The surface this binder covers is a patch of leucines, valines and other small side chains, bordered by acidic residues and by the proline that ends the chain. It is built from short helices and neighboring loops of a FAS1 domain-containing protein from Fistulifera solaris. The binder is a helical miniprotein of 63 residues.

Target sequence: MFFRFSKLLLAAALVESVRAQCSSIAEIACSTDDFSTLCTAVTEAGLAEALSEGSWTVFAPSNEAFANLGDTLDAVLADKDLLTDVLLFHAVAGEVLSTDLKCTERVEMANGKDSRTVCRGGTIYQKGAGNPRSDMPAIVSVDIEACNGVIHIVDEVMLP

Starting binder: QISKKQYRLFKWIFRIMYRKMKKDLKENGNDEELKEKYLKRMYNIYKNNGKEDLFYEFLYEFA

Computed backbone of the complex, before any changes:
């Protein structure tokens, strides 16, 4: 009887330890060198806590993706409401794996606007109304697992 | 000296902010103080980026 209860306590402790070892979407964004601009943006918008909880899929722009905005990056960062709208346009409530993205279909983003999955030449793009077909965000890495969801990496900022 | 991409991106910023302003004005009885607050925010973004002329160009186009 005694050692059976001890084994259950050890199993519960191991399960809790495994959960504590994974990183949230916000933690991955802020601990990965190539997401330092995303980390700054998420922190400035006050979204770090929201992206540490719940269940999300994030299309994370790399630092290069943000740099491709040029001077407009500073313009977006200067207005909290605009920044929040853009950042929420990179998030989907719930889990969206790469296999769930269907060519030509729309995805409702956390800001309430749709992005569209575009498939061209073996590349998958996730574009907004502000992204012309000549300059669409390519999904360059998929299905990165976080404690609270999934990250896909995009090479351009998605624009509502 | 603005590139085609930068012009397109600054026009996109104006469109997003102007549409947000129009939606909020409709929801708040077309409050003139709220309108002036939005237009001042938008203007300052363009002014601080050396794009003041684009603000007036887009305001004329979208108004």
């Amino acid at each position: 009887m005694f050692f059976r209860f001890s084994k259950l306590l050890l199993a519960a402790a191991l399960v809790e330890s495994v959960r504590a070892q994974c990183s949230s979407i916000a933690e991955i964004a802020c601990s990965t060198d190539d997401f330092s601009t995303l980390c700054t943006a998420v922190t400035e918008a006050g979204l770090a806590e929201a992206l540490s909880e719940g269940s999300w899929t994030v299309f994370a722009p790399s630092n290069e993706a943000f740099a491709n905005l040029g001077d407009t990056l500073d313009a977006v960062l200067a207005d909290k409401d605009l920044l929040t709208d853009v950042l929420l346009f990179h998030a989907v409530a719930g889990e969206v794996l790469s296999t769930d993205l269907k060519c030509t279909e729309r995805v409702e983003m956390a800001n309430g606007k749709d992005s569209r999955t575009v498939c061209r030449g073996g590349t998958i793009y996730q574009k907004g109304a502000g992204n012309p077909r000549s300059d669409m965000p390519a999904i360059v890495s998929v299905d990165i697992e976080a404690c609270n969801g999934v990250i896909h990496i995009v090479d351009e900022v998605m624009l509502p | 000296q603005i590139s085609k991409k930068q012009y397109r991106l600054f026009k996109w910023i104006f469109r997003i902010m102007y549409r947000k302003m129009k939606k909020d004005l409709k929801e708040n009885g077309n409050d003139e103080e709220l309108k002036e607050k939005y237009l001042k925010r938008m203007y300052n973004i363009y002014k601080n980026n050396g794009k003041e002329d684009l603000f007036y160009e887009f305001l004329y186009e979208f108004a």

All structures here are computed, and every verdict on binding is a prediction drawn from the modelled interface, with nothing measured.

At the start, the binder's first helix makes most of the contact. Its Leu9, Phe10, Trp12, Ile13 and Ile16 lie against the patch, while lysines and arginines from all three helices reach the acidic border. Every residue mentioned with a number above 63 belongs to the target, and the rest to the binder. Each round alters the working design, meaning the best one so far.

Round 1 tries Ile45Lys in the second helix, where isoleucine rests against the target's Ala75 and Asp79. Predicted binding is about the same, so the starting design stays. The lysine forms a salt bridge with Asp79 and a hydrogen bond to the backbone of Ala75, gains that may only repay the cost of drawing charged groups out of water.

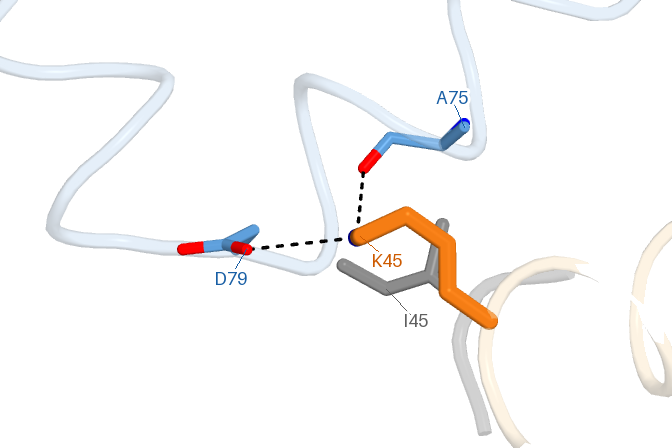
Ile45Lys beside target Ala75 and Asp79, with the old side chain in gray, the new one in orange and the target's residues in blue. These views use one predicted model apiece and draw its polar contacts as dashes; only those that persist from model to model count as bonds in the text.

Round 2 makes Ile13Leu in the first helix, at a residue touching the target's Thr72 and Leu82. The result is a better predicted binder and becomes the working design. Leucine only grazes Ala75, Val76 and Leu82, but neighboring Trp12 gains contact with Val76, while Lys5, Arg41 and Ile45 give up some contacts. The new shape may let the helix settle differently on the patch.

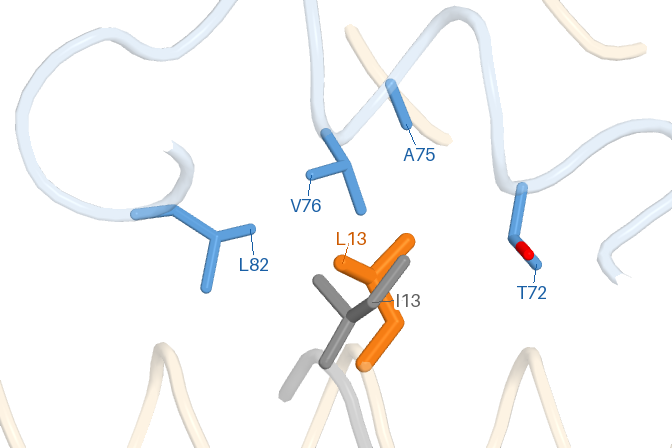
Ile13Leu among target Thr72, Ala75, Val76 and Leu82.

In round 3, Gln6Lys replaces a first-helix glutamine that lies on the target's Gly70 and hydrogen-bonds to the backbone of Leu69 and Asp71. The modelled interaction gets weaker. Lysine pairs with Asp71, but the backbone bonds disappear, as do the salt bridges from Arg8 to Asp135 and Lys51 to Asp71. An added charge seems a poor trade for glutamine's fit to the backbone.

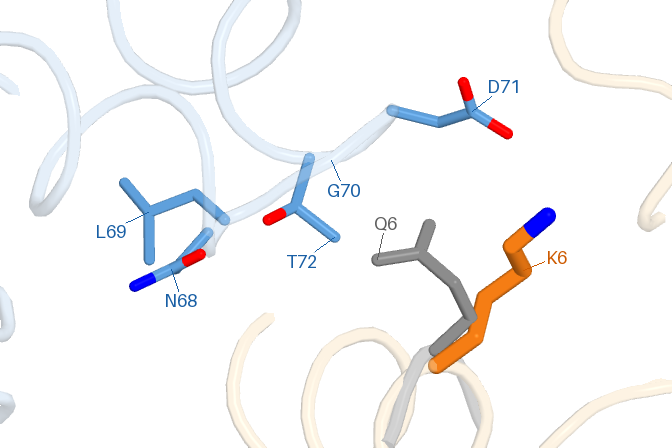
Gln6Lys beside the target stretch from Asn68 to Thr72.

Round 4 tests Arg8Asn, also in the first helix, where arginine leans on the target's Pro132 and forms a salt bridge with Asp135. By the model, the design is about as likely to bind as before, and Arg8 stays. Asparagine merely brushes Pro132, which suggests that this salt bridge is dispensable in this setting.

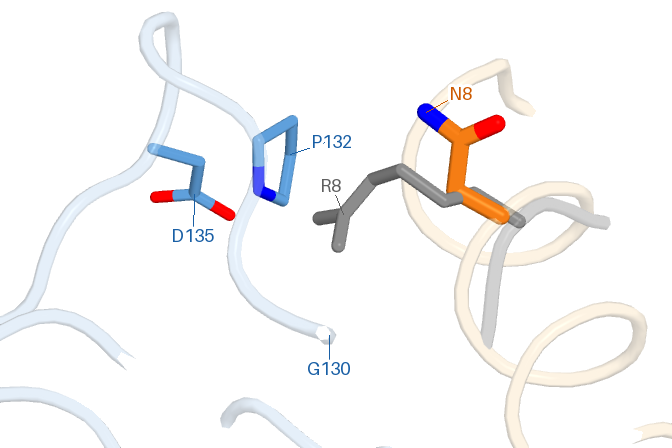
Arg8Asn with target Gly130, Pro132 and Asp135.

Round 5 brings Gln6Phe, replacing the glutamine bonded to the backbone of target Leu69 and Asp71. This is a far poorer predicted binder. The ring still lies on Gly70 but cannot make those hydrogen bonds, and Arg8 loses its bridge to Asp135. A bulky nonpolar group probably leaves the target's backbone covered without a polar partner.

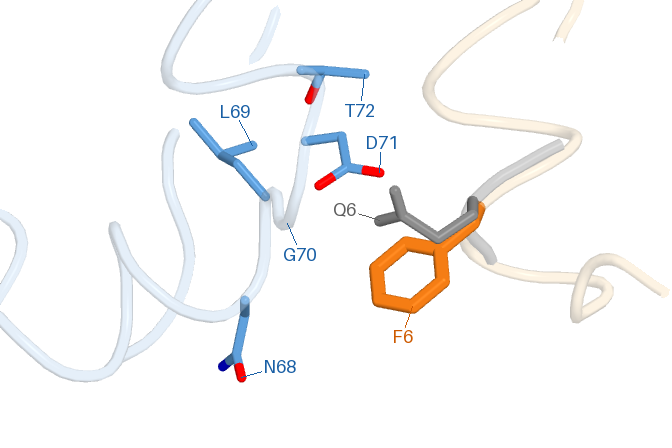
Gln6Phe against target Leu69, Gly70 and Asp71.

Round 6 moves to the third helix with Lys51Arg, at a lysine paired with the target's Asp71. The modelled interaction hardly changes, and the lysine is retained. Arginine finds no lasting contact, and Arg8 slips off Pro132. The Lys51 bridge appears to contribute little, as is common for charge pairs exposed to water.

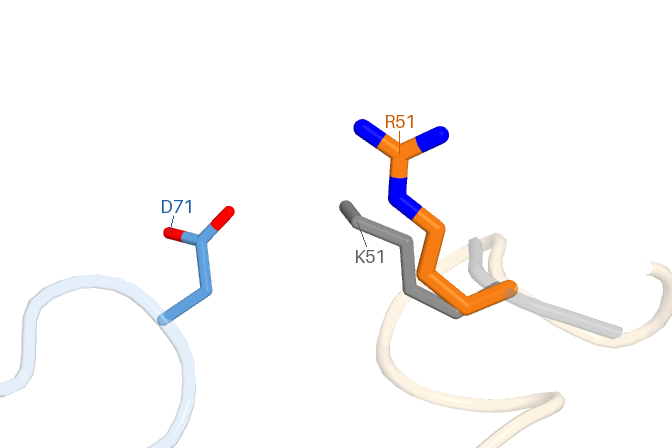
Lys51Arg and target Asp71.

Round 7 combines Arg8Pro + Arg41Trp + Asn49Glu. Arg8 meets the target's Pro132 and Asp135, while in the second helix Arg41 pairs with Asp79 and Asn49 skims Asp71 and Ala75. The combination is less likely to bind, by the model. Trp41 hydrogen-bonds to Asp79 and lies against it and Leu82, but Pro8 has no stable contact and Glu49 sits near the like charges of Asp71 and Asp74. Repulsion or a proline-strained helix could be responsible, though neither is isolated here.

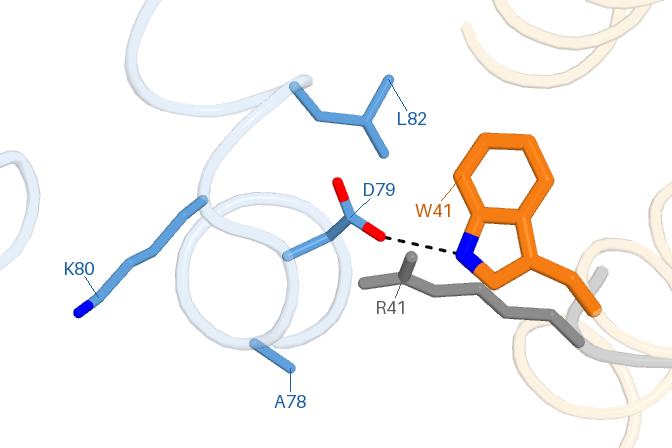
Arg41Trp with target Ala78, Asp79, Lys80 and Leu82.

Round 8 tries Lys5Asn near the start of the first helix. This lysine touches the target's Asn68 and forms salt bridges with Asp135 and Glu156. Predicted binding weakens. Asparagine only just reaches Asn68 and Asp135, and Ile16 loses Leu82. Although Leu13, Arg41 and Ile45 gain contacts, these apparently cannot make up for removing a positive charge from between the acids.

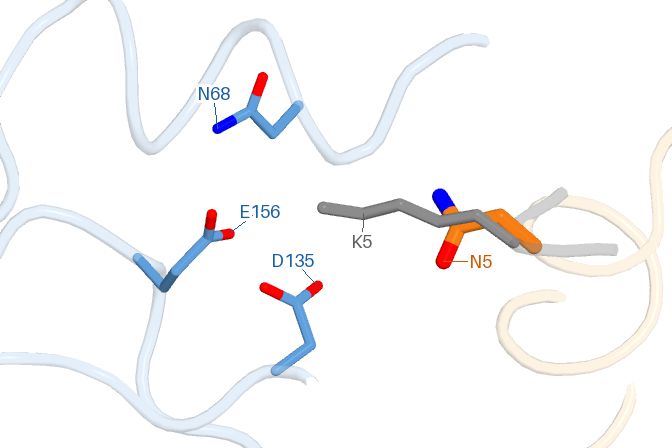
Lys5Asn with target Asn68, Asp135 and Glu156.

Round 9 applies Gln6Asn + Ile16Val + Arg41Ala. Beforehand, Gln6 bonds to the target's backbone, Ile16 sits against Leu82 and Pro160, and Arg41 pairs with Asp79. The outcome is a poorer predicted binder. Asn6 and Val16 keep only faint contact with their partners, and Ala41 has none that lasts. All three side chains are shorter, so lost reach is a plausible cause, but the blame cannot be divided.

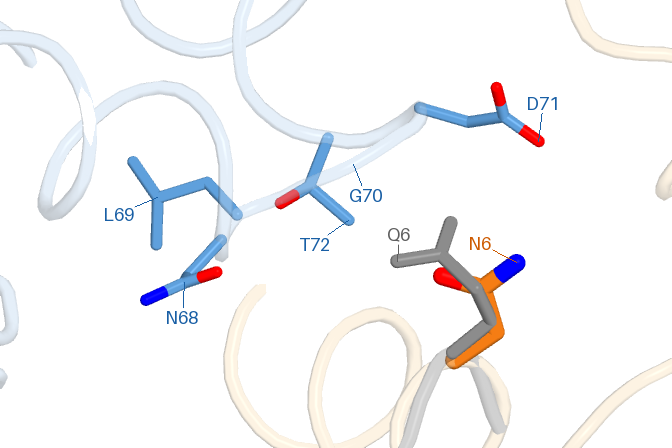
Gln6Asn near target Leu69, Gly70 and Asp71.

Round 10 makes Gln6His + Phe10Arg + Lys20Gln along the first helix. Besides the backbone-bonding glutamine, these replace a ring resting on target Asp71 and Thr72 and a lysine grazing Asp81. The modelled interaction gets weaker. His6 lacks the backbone bonds, Gln20 makes no regular contact, and Arg10 pairs with Asp71 as Lys51 lets go. Trp12 gains Thr72 and Arg8 leaves Pro132. The decline fits the other Gln6 replacements, although any of the three changes could contribute.

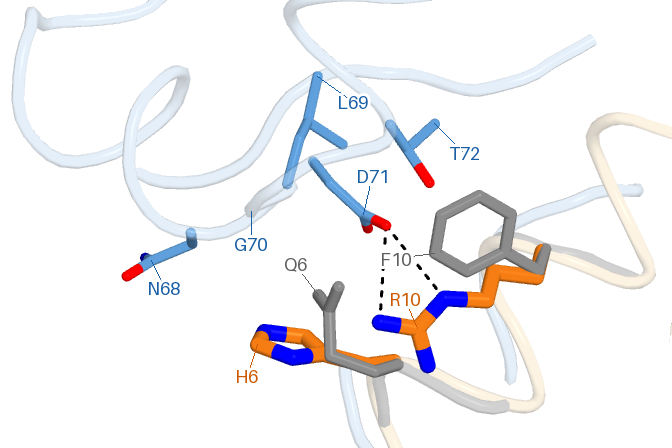
Gln6His and Phe10Arg along target residues Asn68 to Thr72.

Round 11 tests Phe10Trp, at the ring lying on the target's Asp71 and Thr72. By the model, this design is more likely to bind, and Trp10 joins Leu13 in the working design. Tryptophan keeps those contacts and extends to Ala75, so its broader ring probably covers the surface more fully. Elsewhere, Leu13 settles on Leu82 and Arg41 pairs with Asp81, while Trp12 loses Val76.

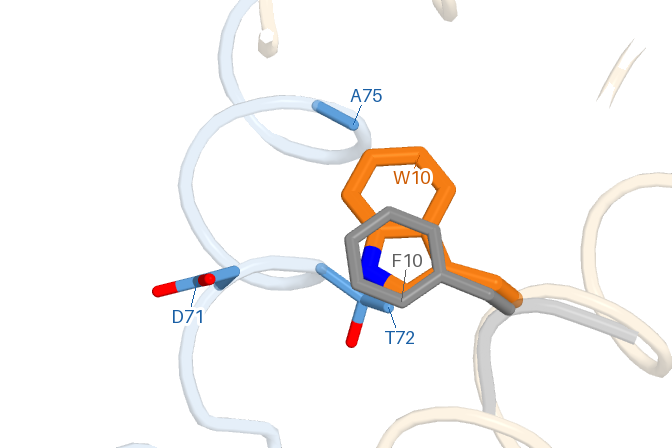
Phe10Trp over target Asp71, Thr72 and Ala75.

In round 12, Lys5Ile replaces the lysine that meets target Asn68, Asp135 and Glu156. The design is a poorer predicted binder. Isoleucine makes no sustained contact with the target, presumably because a short, nonpolar side chain has nothing to offer these acidic groups.

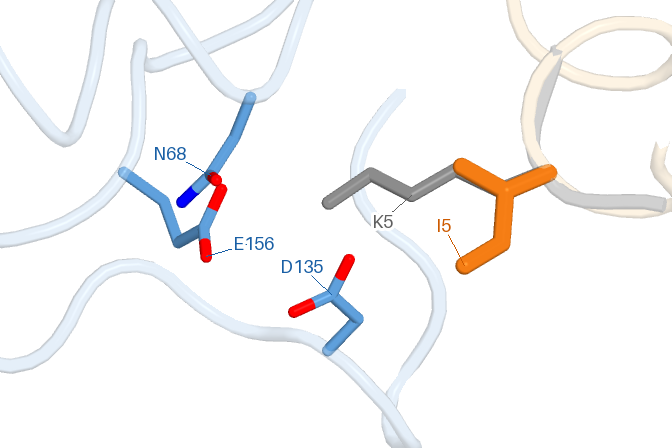
Lys5Ile near target Asn68, Asp135 and Glu156.

Round 13 tries Arg8Leu, where arginine lies on the target's Pro132 and pairs with Asp135. Binding becomes less likely, by the model. Leucine holds neither partner, though Ile16 gains contact with Pro160. Since asparagine is tolerated in round 4, the missing salt bridge is an incomplete explanation. The site may prefer a polar residue, or the newer working design may respond differently.

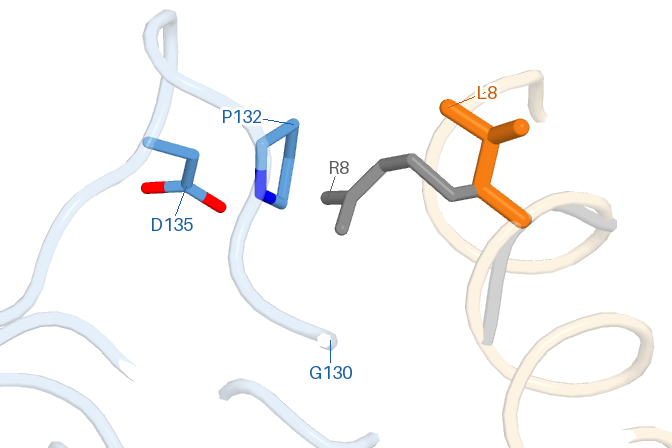
Arg8Leu beside target Gly130, Pro132 and Asp135.

Round 14 makes Asn49Ala, at a second-helix residue that lightly touches target Asp71, Asp74 and Ala75. Predicted binding holds level, and the working design keeps its asparagine. Alanine has no persistent contact with the target, which suggests that those light touches are worth little.

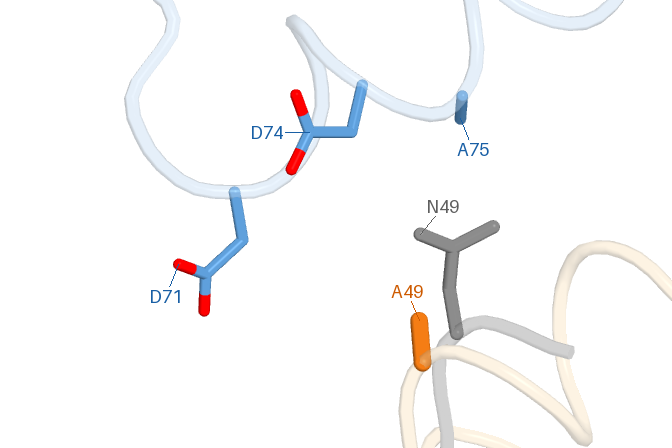
Asn49Ala with target Asp71, Asp74 and Ala75.

Round 15 tests Asn49Val on the same asparagine at the fringe of Asp71, Asp74 and Ala75. The modelled interaction gets much weaker. Valine, like alanine, has no lasting target contact, while Lys51 loses Asp71 and Trp12 regains Val76. These contacts do not explain so large a drop. One possibility is that valine, which branches close to the backbone, fits badly at this end of the helix.

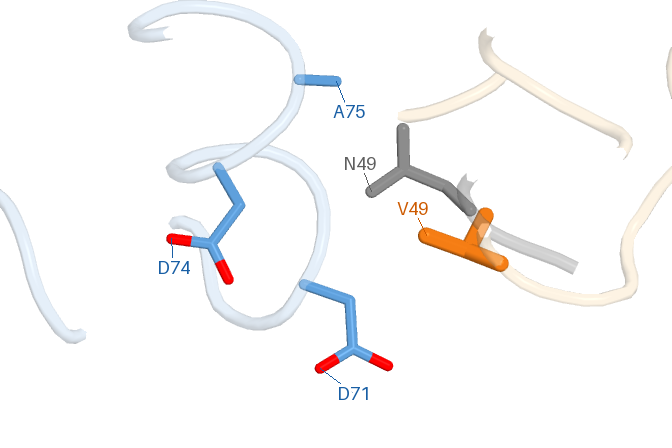
Asn49Val near target Asp71, Asp74 and Ala75.

Round 16 combines Met17Leu + Asn44Asp + Ile45Lys. Met17 in the first helix and Asn44 in the second have no regular target contact, while Ile45 rests on Asp79. The modelled interaction gets stronger, and all three enter the working design. Lys45 pairs with Asp79, lies against Ala75 and bonds to its backbone. Leu17 grazes Asp79 and Leu82, and Asp44 stays off the interface.

Elsewhere, Trp10 gains a hydrogen bond to Asp71, Trp12 trades Gly130 for Val76, and Ile16 reaches Pro160, while Gln6 eases off Gly70 and Leu13 off Leu82. Ile45Lys alone makes little difference in round 1, so the gain may come from its companions, the combination or the changed background.

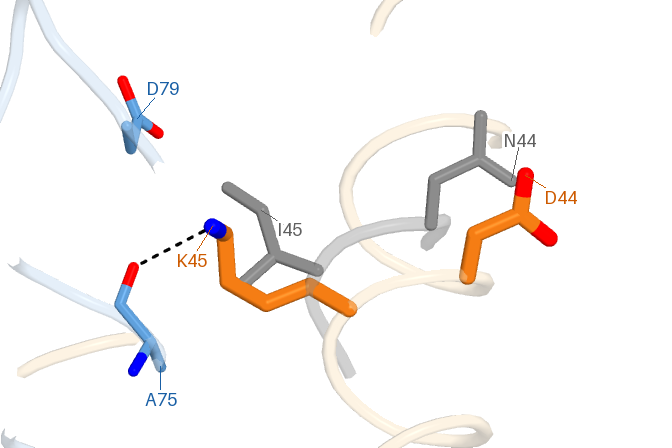
Ile45Lys and Asn44Asp with target Ala75 and Asp79.

Round 17 tries Lys5Leu, with the lysine still touching target Asn68 and bridging Asp135 and Glu156. This gives a poorer predicted binder, so Lys5 stays. Leucine only skims Asn68 and Asp135. As with asparagine and isoleucine, the likely cost is the missing positive charge.

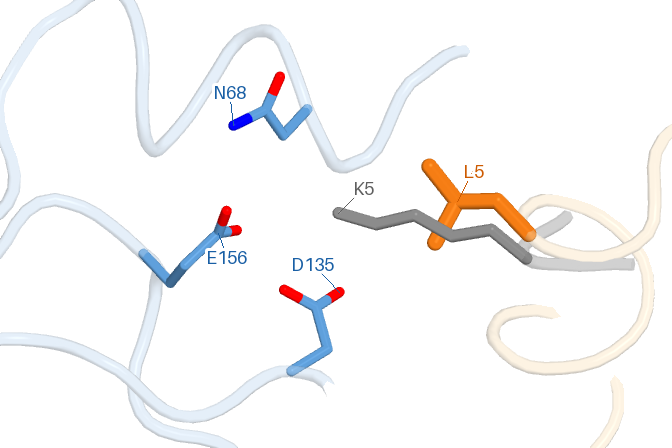
Lys5Leu beside target Asn68, Asp135 and Glu156.

The best design overall is the one from round 16. It carries Phe10Trp + Ile13Leu + Met17Leu + Asn44Asp + Ile45Lys and is a far better predicted binder than the start.

Final binder: QISKKQYRLWKWLFRILYRKMKKDLKENGNDEELKEKYLKRMYDKYKNNGKEDLFYEFLYEFA

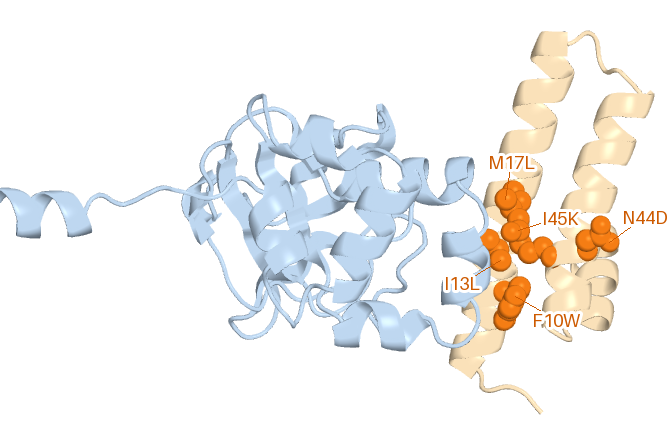
The whole final complex, with the target in pale blue, the binder in pale orange and the side chains that differ from the start as orange spheres.

Against this target, the predictions favor a helix with a nonpolar face and well-placed polar groups around it. Tryptophan at binder position 10 covers Asp71, Thr72 and Ala75, and leucine does better than isoleucine at 13 despite its light contact. Leu9 lies on Leu69 and Thr72, Trp12 on Val76, Val86, Leu159 and Pro160, and Ile16 on Leu82 and Pro160. None of those three is replaced on its own, so their importance is inferred from the modelled structure.

At the edge, the clearest preferences are lysine at 5, reaching Asp135 and Glu156, and glutamine at 6, bonding to the backbone of Leu69 and Asp71. Position 8 accepts arginine or asparagine, and 51 lysine or arginine. Lysine at 45 complements Asp79, though a gain appears only alongside Leu17 and Asp44. The predictions argue against uncharged residues at 5, giving up glutamine at 6, leucine at 8 and valine at 49. Proline at 8 and an acid at 49 are also suspect, but that evidence comes only from a combined replacement.